Biochemist: The target is a cytochrome b5 heme-binding domain-containing protein from Mesangiospermae, the flowering plants, and the sequence shown may be one domain of it. The binder is a nanobody.

Target sequence: MELKLTPQQLLVYNGSDRSKPLYVALKGCIYDVTKSVLLYGLGGSYNMFAGKDASRALAKMSKNVSDITSSLVGLSKKEISVLNDWEKKFQAKYPIVGRVV

Starting nanobody sequence: EVQLAESGGGLVEPGGSLRLSCAASGRISSFNNIGWGRQAPGKQRELVATISSRGKLTYVDSVKGRFTISRDNAKNTVYLQMNSLKPEDTAVYYCNADLSNFANPDRESWGQGTQVTVSS

Predicted starting complex, target first:
């Protein structure tokens, strides 16, 4: 059964509640990244992406808060290729648990 | 490929202490971050403590003041000193290294884990 979460509901899965998994959204799919808690958990290098759609940020290889969004507007072909590489890595490493609505 | 081996887990009474060790096959000074996560039965894995390549320490709030992370770069070993242990600290503790860089993002390694049980 597939989850459907609004961006606001997705925020609940940012590591602040230790009873909940860690989720990151990429290209509309929600991935369970809980096994990578050193990366995505509180204090981790990628925690700014936890509970959020990181599509633009990952395409741009950016940790800036302004880039942590689902918008792909204005991305170059190279940035889209980088995003697609991230998508392949996420699909290989993490289970998909739903979609952002 | 970096291998991580944990040791030092066991059974301890509430209020007791344990020291965990994580031996790494690579130079830990070159890792972006290294530390400890834990997972209790039926719970999600959570970060416990980390130490960055530059020496920055991070702790989850529930262990602050009780646990101390440290490293010995010459021995490629990371330690977790756990004091004032509580039953809620019961979990499998995993050593975890963040090996990410610009060429290989989202790259990490985990050990097999060591059991810590805190019970009266």
């Amino acid at each position: 059964m597939e989850l459907k979460l609004t961006p606001q509901q997705l925020l609940v899965y940012n590591g602040s509640d230790r009873s909940k998994p860690l989720y990151v959204a990429l290209k509309g799919c929600i991935y369970d990244v809980t096994k990578s808690v050193l990366l995505y958990g509180l204090g981790g290098s990628y925690n700014m992406f936890a509970g959020k759609d990181a599509s633009r940020a990952l395409a741009k290889m950016s940790k800036n808060v302004s880039d942590i969004t689902s918008s792909l507007v204005g991305l170059s072909k190279k940035e889209i290729s980088v995003l697609n590489d991230w998508e392949k890595k996420f699909q290989a490493k993490y289970p998909i648990v739903g979609r952002v609505v | 490929e970096v291998q991580l081996a944990e040791s030092g887990g066991g059974l301890v009474e509430p209020g007791g202490s344990l020291r965990l060790s994580c031996a790494a096959s690579g130079r830990i000074s070159s890792f972006n971050n290294i530390g400890w996560g834990r997972q209790a039965p039926g719970k999600q894995r959570e970060l416990v403590a980390t130490i960055s390549s530059r020496g920055k320490l991070t702790y989850v709030d529930s262990v602050k003041g009780r646990f101390t992370i440290s490293r010995d770069n010459a021995k490629n070993t990371v330690y977790l000193q756990m004091n004032s242990l509580k039953p809620e600290d019961t979990a499998v503790y995993y050593c975890n290294a963040d090996l990410s860089n610009f060429a290989n993002p989202d790259r990490e390694s985990w050990g097999q884990g060591t059991q810590v049980t805190v019970s009266s």

Structural biologist: Both the structures and the binding outcomes here are computed from models of the two proteins together; nothing has been measured.

Biochemist: Counting residues straight along each chain, take Ser100 in the nanobody's CDR3. Could you check whether p.Ser100Asp gives the target a stronger partner than the starting design, our first reference?

Structural biologist: No, a weaker one is predicted, by a plain margin. In the reference, Ser100 only grazes the target's Leu39 and Tyr46. The model doesn't place the aspartate variant confidently, so its new contacts can't be read. My inference is that a larger, charged side chain suits this spot less well than a small neutral one. The starting design stays the reference.

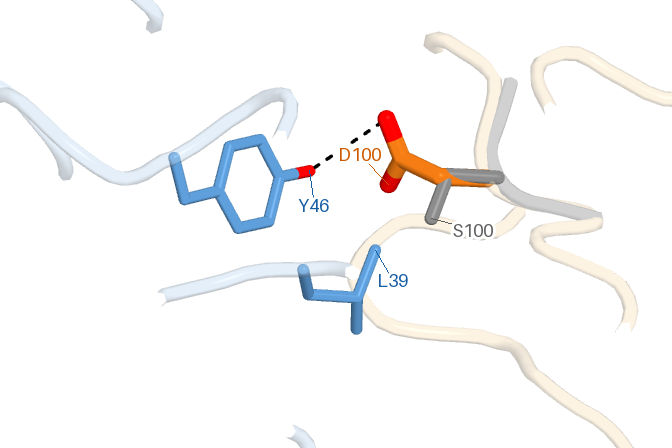
Close-up of p.Ser100Asp with the target's Leu39 and Tyr46; the old side chain is gray, the new one orange and the target's residues blue. Here and below, any dashes link polar atoms that lie close in one sampled model; the text goes by what most predictions agree on, which may be fewer bonds.

Biochemist: Is the p.Asn96Tyr variant, also in CDR3, a stronger binder than that reference?

Structural biologist: No, the two are predicted to be equivalent. Asn96 packs against the target's Leu38, and Tyr96 does the same. Elsewhere, the binder's Phe102 picks up Met61, while Gln44 loses Pro21, Leu47 loses Val37 and Asp98 loses Leu38. These small gains and losses may roughly cancel. The reference is unchanged.

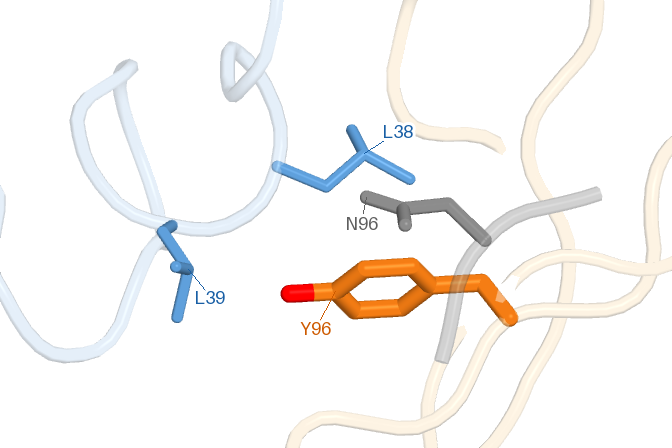
Close-up of p.Asn96Tyr with the target's Leu38 and Leu39.

Biochemist: Would you expect p.Pro105Phe, further along CDR3, to help this binder engage the target?

Structural biologist: Yes, it should help, and the predicted gain is large. Pro105 packs only on the target's Trp86. Phe105 covers Asp85, Trp86 and Lys89, and its backbone hydrogen-bonds to Tyr46. The binder's Phe102 also gains contacts with Tyr46, Phe49 and Met61. There are costs: Gln44 loses Pro21 and Thr34, and the side chain of Trp110 loses its hydrogen bond to the backbone of Lys35. The likely reason for the gain is that a large aromatic ring buries more surface around Trp86 than proline can. This variant becomes the reference.

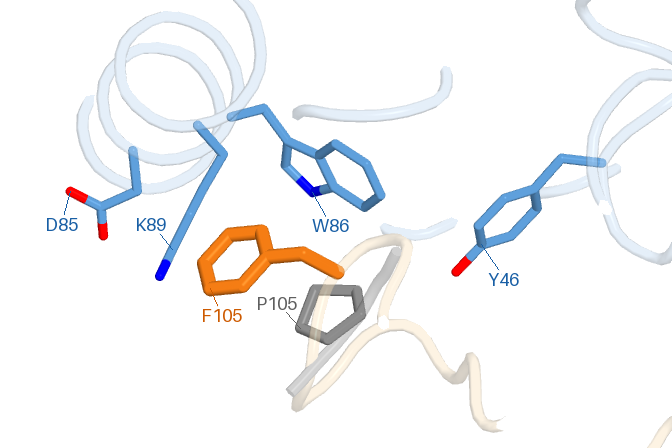
Close-up of p.Pro105Phe with the target's Tyr46, Asp85, Trp86 and Lys89.

Biochemist: With Phe105 in place, could you check whether p.Glu108Asn, near the end of CDR3, makes a stronger partner than the reference?

Structural biologist: No, a far weaker one is predicted. Glu108 forms a salt bridge with the target's Lys93, hydrogen-bonds to Ser36, and packs on Ser36 and Leu39. The asparagine variant has no reliable modelled placement. Asparagine is polar but uncharged, so losing the charge pairing with Lys93 probably explains much of the drop. The Phe105 design remains the reference.

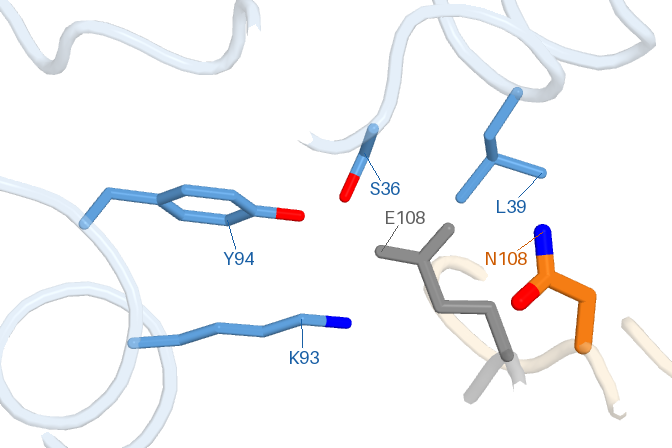
Close-up of p.Glu108Asn with the target's Ser36, Leu39, Lys93 and Tyr94.

Biochemist: Back to position 100: is the p.Ser100Ile variant a stronger binder than the reference?

Structural biologist: No, it is predicted to be much weaker. Ser100 now packs on the target's Tyr46, and the model can't settle on a pose once isoleucine replaces it. Aspartate and isoleucine differ in charge and polarity, but both are bigger than serine, so limited room is a reasonable inference. The reference stays put.

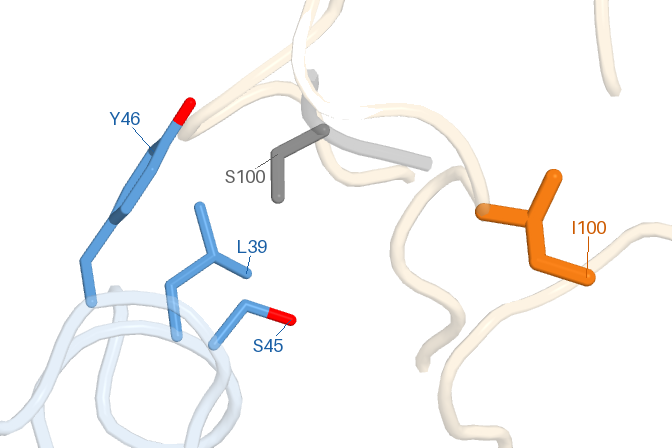
Close-up of p.Ser100Ile, laid onto the earlier design's pose, with the target's Leu39, Ser45 and Tyr46.

Biochemist: Would you expect four CDR3 swaps together, p.Asn96Val, p.Asp98Glu, p.Ser100Arg and p.Asp106Val, to help engagement?

Structural biologist: No, together they should hinder it badly, according to the prediction. In the reference, Asn96 packs on the target's Leu38; Asp98 packs on Leu38 and Leu39 and hydrogen-bonds to Ser45; Ser100 packs on Tyr46. Asp106 does the most: a salt bridge with Lys93, a backbone hydrogen bond to the same residue, hydrogen bonds to Tyr40 and Tyr94, and packing on Leu39, Tyr40, Tyr46, Trp86 and Tyr94. Valine can't supply the negative charge that pairs with Lys93, which may contribute, but the trial can't divide the blame among four swaps. No confident variant pose is available, and the reference holds.

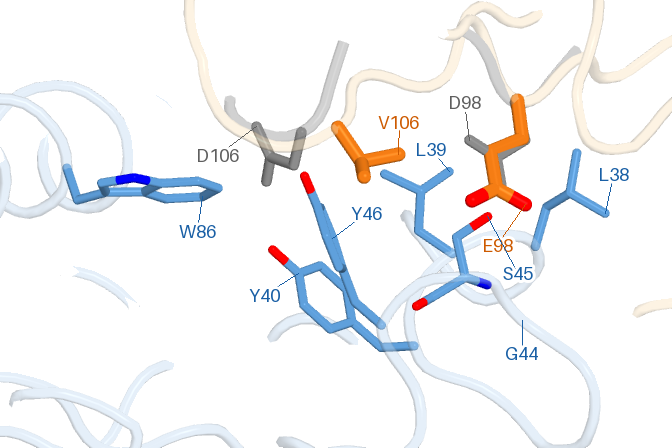
Close-up of p.Asp106Val and p.Asp98Glu, laid onto the earlier design's pose, with the target's Leu38, Leu39, Tyr40, Gly44, Ser45, Tyr46 and Trp86.

Biochemist: Another CDR3 group: p.Asp98Ser, p.Phe102Glu, p.Phe105Ile and p.Glu108Ser. Could you check whether it gives a stronger partner than the reference?

Structural biologist: No, a far weaker one is predicted. The group alters Asp98's contacts with the target's Leu38, Leu39 and Ser45, and Phe105's with Tyr46, Asp85, Trp86 and Lys89. It also replaces Phe102, which packs on Tyr46, Phe49, Met61, Ser62, Lys63 and Trp86, and Glu108, which pairs with Lys93. Putting a charged glutamate into Phe102's mostly nonpolar surroundings looks unfavorable, but its share of the loss can't be separated here. The variant's own contacts are unresolved, and the reference doesn't change.

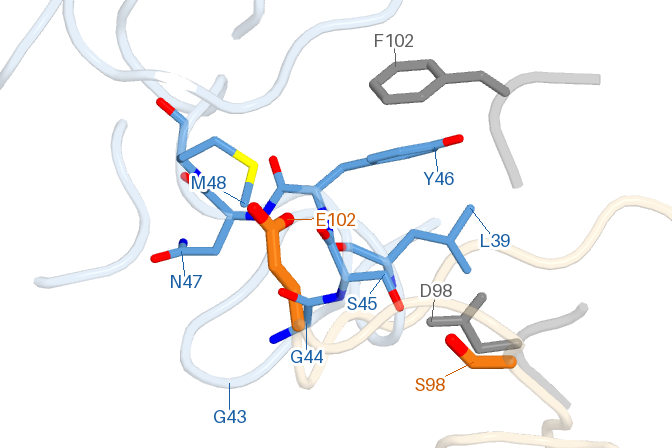
Close-up of p.Phe102Glu and p.Asp98Ser, laid onto the earlier design's pose, with the target's Leu39, Gly43, Gly44, Ser45, Tyr46, Asn47 and Met48.

Biochemist: Take one of those alone. Is the p.Glu108Ser variant a stronger binder than the reference?

Structural biologist: No, it is predicted to be far weaker. The contacts at stake are again Glu108's salt bridge with the target's Lys93, its hydrogen bond to Ser36, and its packing on Ser36 and Leu39. Serine is short and neutral, and no confident pose emerges. Since neutral asparagine fares just as badly here, the missing negative charge is the simplest inference. This swap alone is enough for a large predicted loss, though that leaves the other three in the group unjudged. The reference remains the Phe105 design.

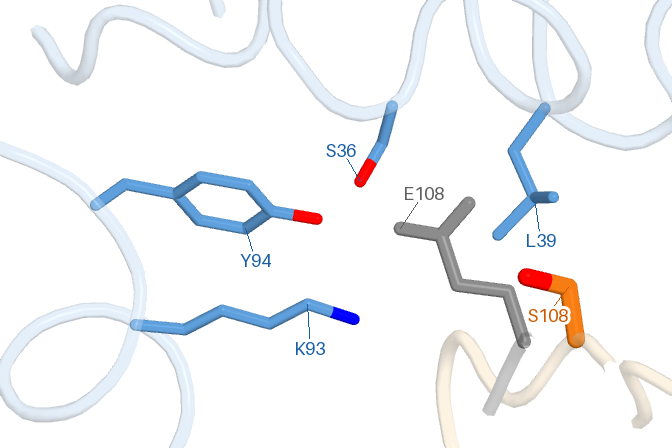
Close-up of p.Glu108Ser with the target's Ser36, Leu39, Lys93 and Tyr94.

Biochemist: And p.Asp98Ser alone: would you expect it to help the binder engage the target?

Structural biologist: Yes, it should help, with a plain predicted gain. Asp98 packs on the target's Leu38 and Leu39 and hydrogen-bonds to Ser45. Ser98 keeps only Leu39, but the binder's Ser100 takes up a hydrogen bond to Ser45. Gln44 gains Thr34 and Arg45 gains Val37, while Asn32 loses its hydrogen bond to Ser45, Asn33 loses Leu38 and Leu47 loses Val37. The contact count doesn't clearly explain the gain; a small uncharged side chain may simply sit more easily beside leucines. The reference now carries Phe105 and Ser98.

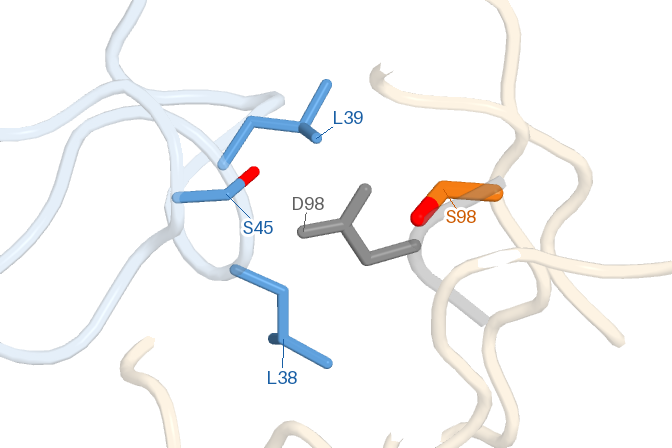
Close-up of p.Asp98Ser with the target's Leu38, Leu39 and Ser45.

Biochemist: Could you check whether p.Phe102Leu in CDR3 makes a stronger partner than this new reference?

Structural biologist: No, an equivalent one is predicted. Phe102 packs on the target's Tyr46, Phe49, Leu58, Met61, Ser62 and Lys63. Leu102 keeps all of these except Leu58 and adds Trp86. Both side chains are nonpolar and sizeable, which probably explains why they are interchangeable here. The reference keeps Phe102.

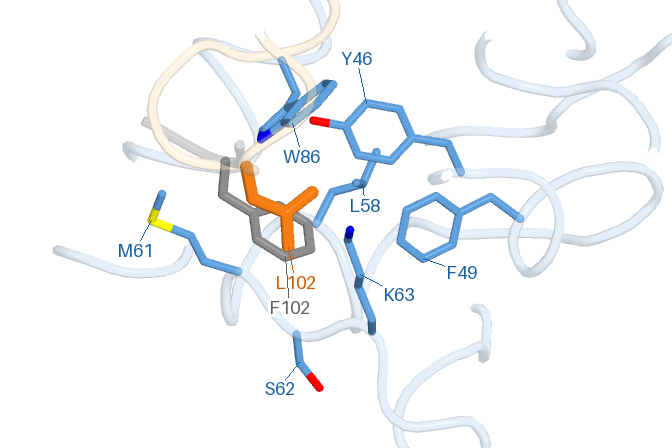
Close-up of p.Phe102Leu with the target's Tyr46, Phe49, Leu58, Met61, Ser62, Lys63 and Trp86.

Biochemist: Is the p.Asn96Trp variant a stronger binder than the reference?

Structural biologist: No, it is predicted to be far weaker, even though Trp96 packs on both Leu38 and Leu39 of the target where Asn96 reaches only Leu38. Meanwhile, Ser100 loses its hydrogen bond to Ser45 and Phe102 loses Tyr46. Tyrosine is tolerated here in the starting design, so the extra bulk of tryptophan, rather than aromatic character itself, may be what disturbs the neighboring contacts. The reference stands.

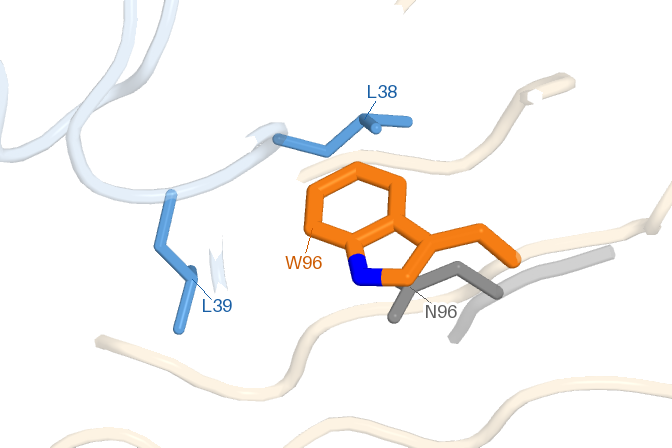
Close-up of p.Asn96Trp with the target's Leu38 and Leu39.

Biochemist: Would you expect p.Asn33Pro in CDR1, combined with p.Ser100Arg, p.Asp106Tyr and p.Glu108Pro in CDR3, to help engagement?

Structural biologist: No, the combination should hinder it severely, by prediction. Asn33 only brushes the target's Ser45, but Ser100 hydrogen-bonds to Ser45 and packs on Tyr46. Asp106 and Glu108 each form a salt bridge with Lys93, and neither tyrosine nor proline carries a negative charge to replace them. Losing both is a plausible cause, though the four effects can't be separated. The variant has no dependable pose, and the reference is kept.

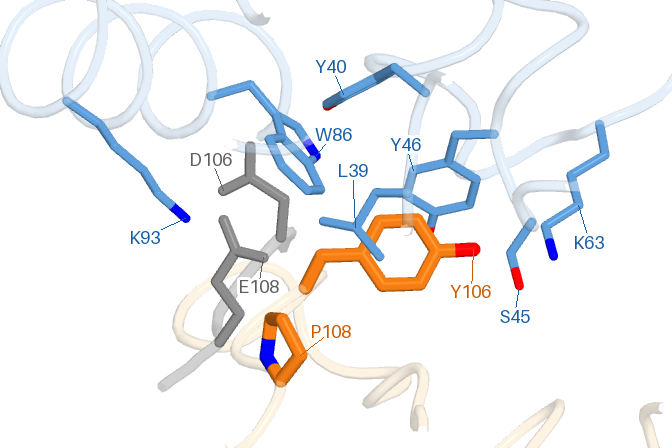
Close-up of p.Asp106Tyr and p.Glu108Pro with the target's Leu39, Tyr40, Ser45, Tyr46, Lys63, Trp86 and Lys93.

Biochemist: Moving to CDR2, could you check whether p.Thr58His gives a stronger partner than the reference?

Structural biologist: No, an equivalent one is predicted. Thr58 packs on the target's Gly43. His58 packs on Leu42 and Gly43, and its side chain hydrogen-bonds to the backbone of Leu42. Against that, the binder's Gln44 loses Thr34 and Arg45 loses Val37, which may offset the local gain. The reference keeps Thr58.

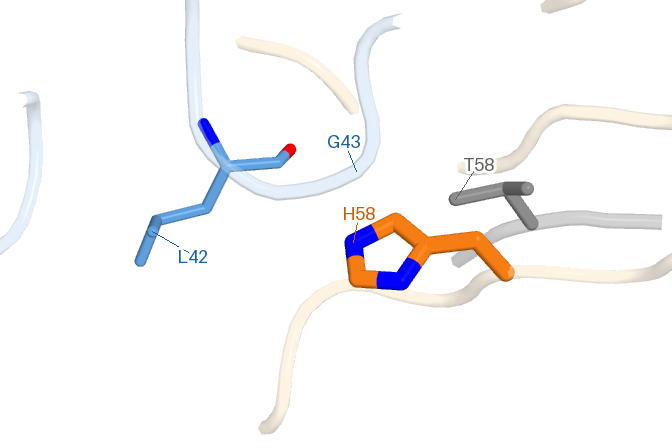
Close-up of p.Thr58His with the target's Leu42 and Gly43.

Biochemist: Also in CDR2, is the p.Thr50Ile variant a stronger binder than the reference?

Structural biologist: No, the prediction is equivalence. Thr50 and Ile50 both pack on the target's Leu38, and no other contact changes. Isoleucine is more nonpolar, but any benefit beside a single leucine seems too small to show. The reference is unchanged.

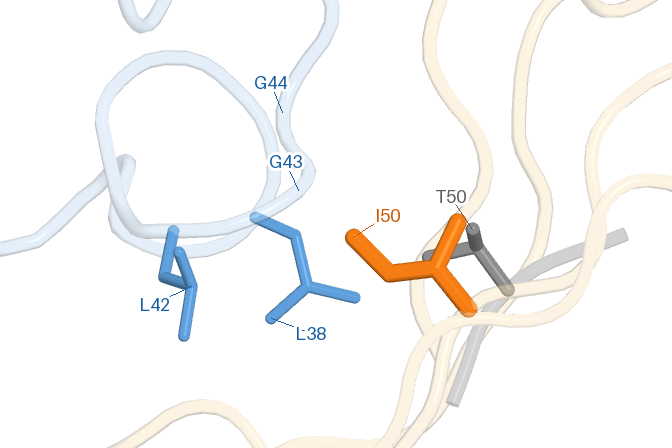
Close-up of p.Thr50Ile with the target's Leu38, Leu42, Gly43 and Gly44.

Biochemist: At position 98, now serine, would you expect p.Ser98Trp to help the binder engage the target?

Structural biologist: No, it should hinder engagement strongly, according to the prediction. Trp98 packs on the target's Leu38 and Leu39, where Ser98 touches only Leu39. Gln44 also gains Lys20, Phe102 gains Trp86 and Phe105 gains Leu39. But Thr50 loses Leu38, and Ser100 loses both its hydrogen bond to Ser45 and its packing on Tyr46. The inference is that so large a side chain pushes its neighbors out of a good fit. Ser98 stays in the reference.

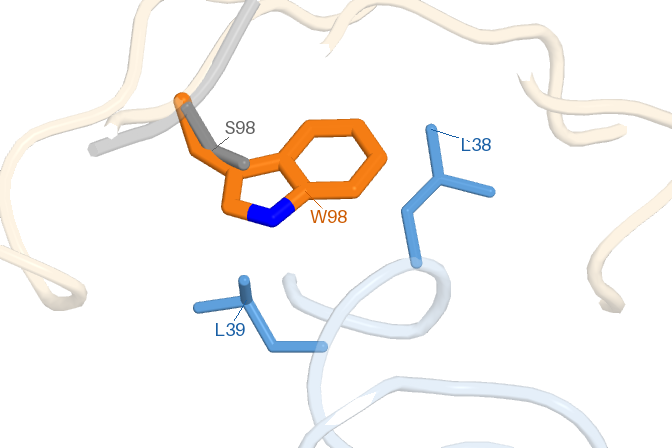
Close-up of p.Ser98Trp with the target's Leu38 and Leu39.

Biochemist: Could you check whether p.Asn101Gly, p.Phe102Val, p.Asp106Met and p.Glu108Tyr, all in CDR3, together make a stronger partner than the reference?

Structural biologist: No, a far weaker one is predicted. Asn101 gives a backbone hydrogen bond to the target's Tyr46, and Phe102 packs across Tyr46, Phe49, Leu58, Met61, Ser62 and Lys63. Asp106 and Glu108 both pair with Lys93. Methionine and tyrosine remove both negative charges, a likely contributor, but no single swap can be held responsible. Nothing reliable can be read from the variant's pose. The reference survives.

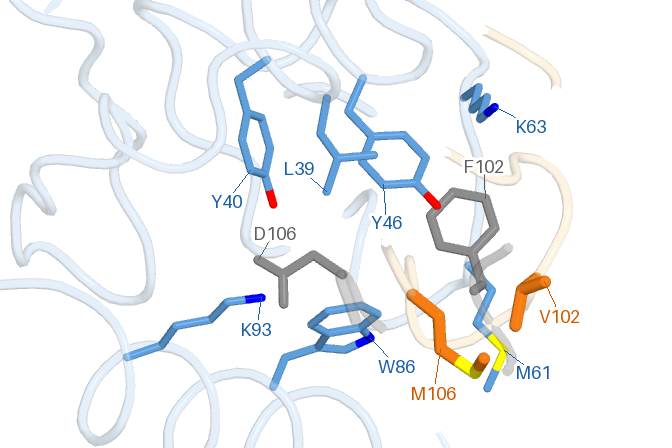
Close-up of p.Asp106Met and p.Phe102Val with the target's Leu39, Tyr40, Tyr46, Met61, Lys63, Trp86 and Lys93.

Biochemist: Is the variant combining p.Thr50Ile and p.Thr58His in CDR2 with p.Leu99Ile and p.Phe102Leu in CDR3 a stronger binder than the reference?

Structural biologist: Yes, it is predicted to be stronger, by a plain margin. Ile50 still packs on the target's Leu38, and His58 packs on Leu42 and Gly43. Leu102 covers Tyr46, Phe49, Met61, Ser62, Lys63 and Trp86, and its backbone hydrogen-bonds to Tyr46. Residue 99 has no steady target contact before or after. Elsewhere, the side chain of Asn33 gains a hydrogen bond to the backbone of Leu38, and the backbone of Ser100 gains one to Lys63, while Arg45 loses Val37. Three of these swaps look neutral alone and p.Leu99Ile is untested alone, so the gain belongs to the set; small effects may add up. This variant becomes the reference.

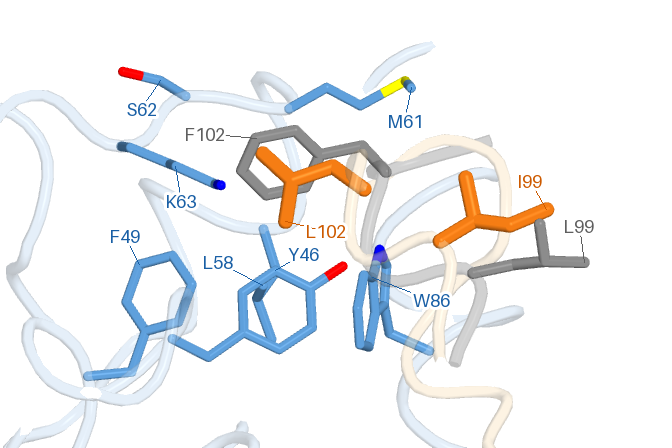
Close-up of p.Phe102Leu and p.Leu99Ile with the target's Tyr46, Phe49, Leu58, Met61, Ser62, Lys63 and Trp86.

Biochemist: Which design is best overall?

Structural biologist: That last one, since no further trial follows. It carries Ile50, His58, Ser98, Ile99, Leu102 and Phe105, and is predicted to bind far better than the starting design.

Final nanobody sequence: EVQLAESGGGLVEPGGSLRLSCAASGRISSFNNIGWGRQAPGKQRELVAIISSRGKLHYVDSVKGRFTISRDNAKNTVYLQMNSLKPEDTAVYYCNASISNLANFDRESWGQGTQVTVSS

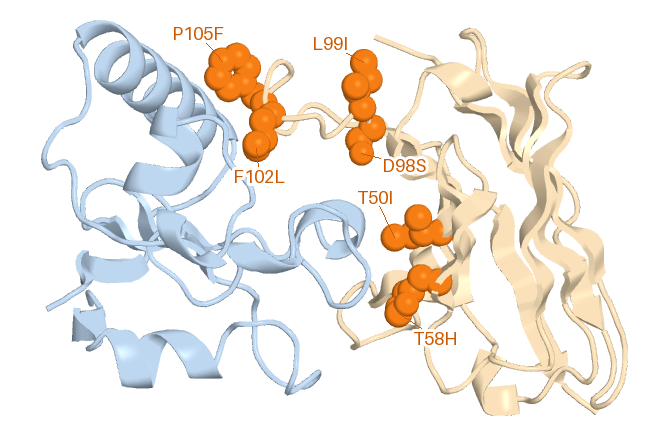
The whole final complex, with the target pale blue, the binder pale orange, and the side chains that differ from the start shown as orange spheres.

Biochemist: So what does this target want from a binder?

Structural biologist: The predictions favor a CDR3 that combines nonpolar cover with negative charge. At 105, a large aromatic side chain beside the target's Trp86 brings the biggest single gain. At 102, leucine or phenylalanine suits the patch around Tyr46, Phe49 and Met61; glutamate and valine appear there only within failing groups, so their own effects are unknown.

Keep Glu108 facing Lys93: both neutral replacements tried alone are predicted to be very costly. Asp106 also pairs with Lys93 and contacts Tyr40 and Tyr94, so keeping it looks wise, but it is only ever changed alongside other residues.

Keep 98 and 100 small. Serine is favored over aspartate and tryptophan at 98, and over aspartate and isoleucine at 100. At 96, asparagine works and tyrosine is tolerated in the starting design, but tryptophan should be avoided. In CDR2, positions 50 and 58 are forgiving: isoleucine and histidine are neutral alone and belong to the final favorable set. In the framework, Glu46 forms a salt bridge with the target's Arg18; no trial changes it, so keeping it is a cautious choice rather than a tested lesson.

The broader warning is that more contact at one residue isn't enough. Tryptophan at 96 or 98 touches more of the target's leucines, yet the predicted binding falls sharply as neighboring contacts are lost.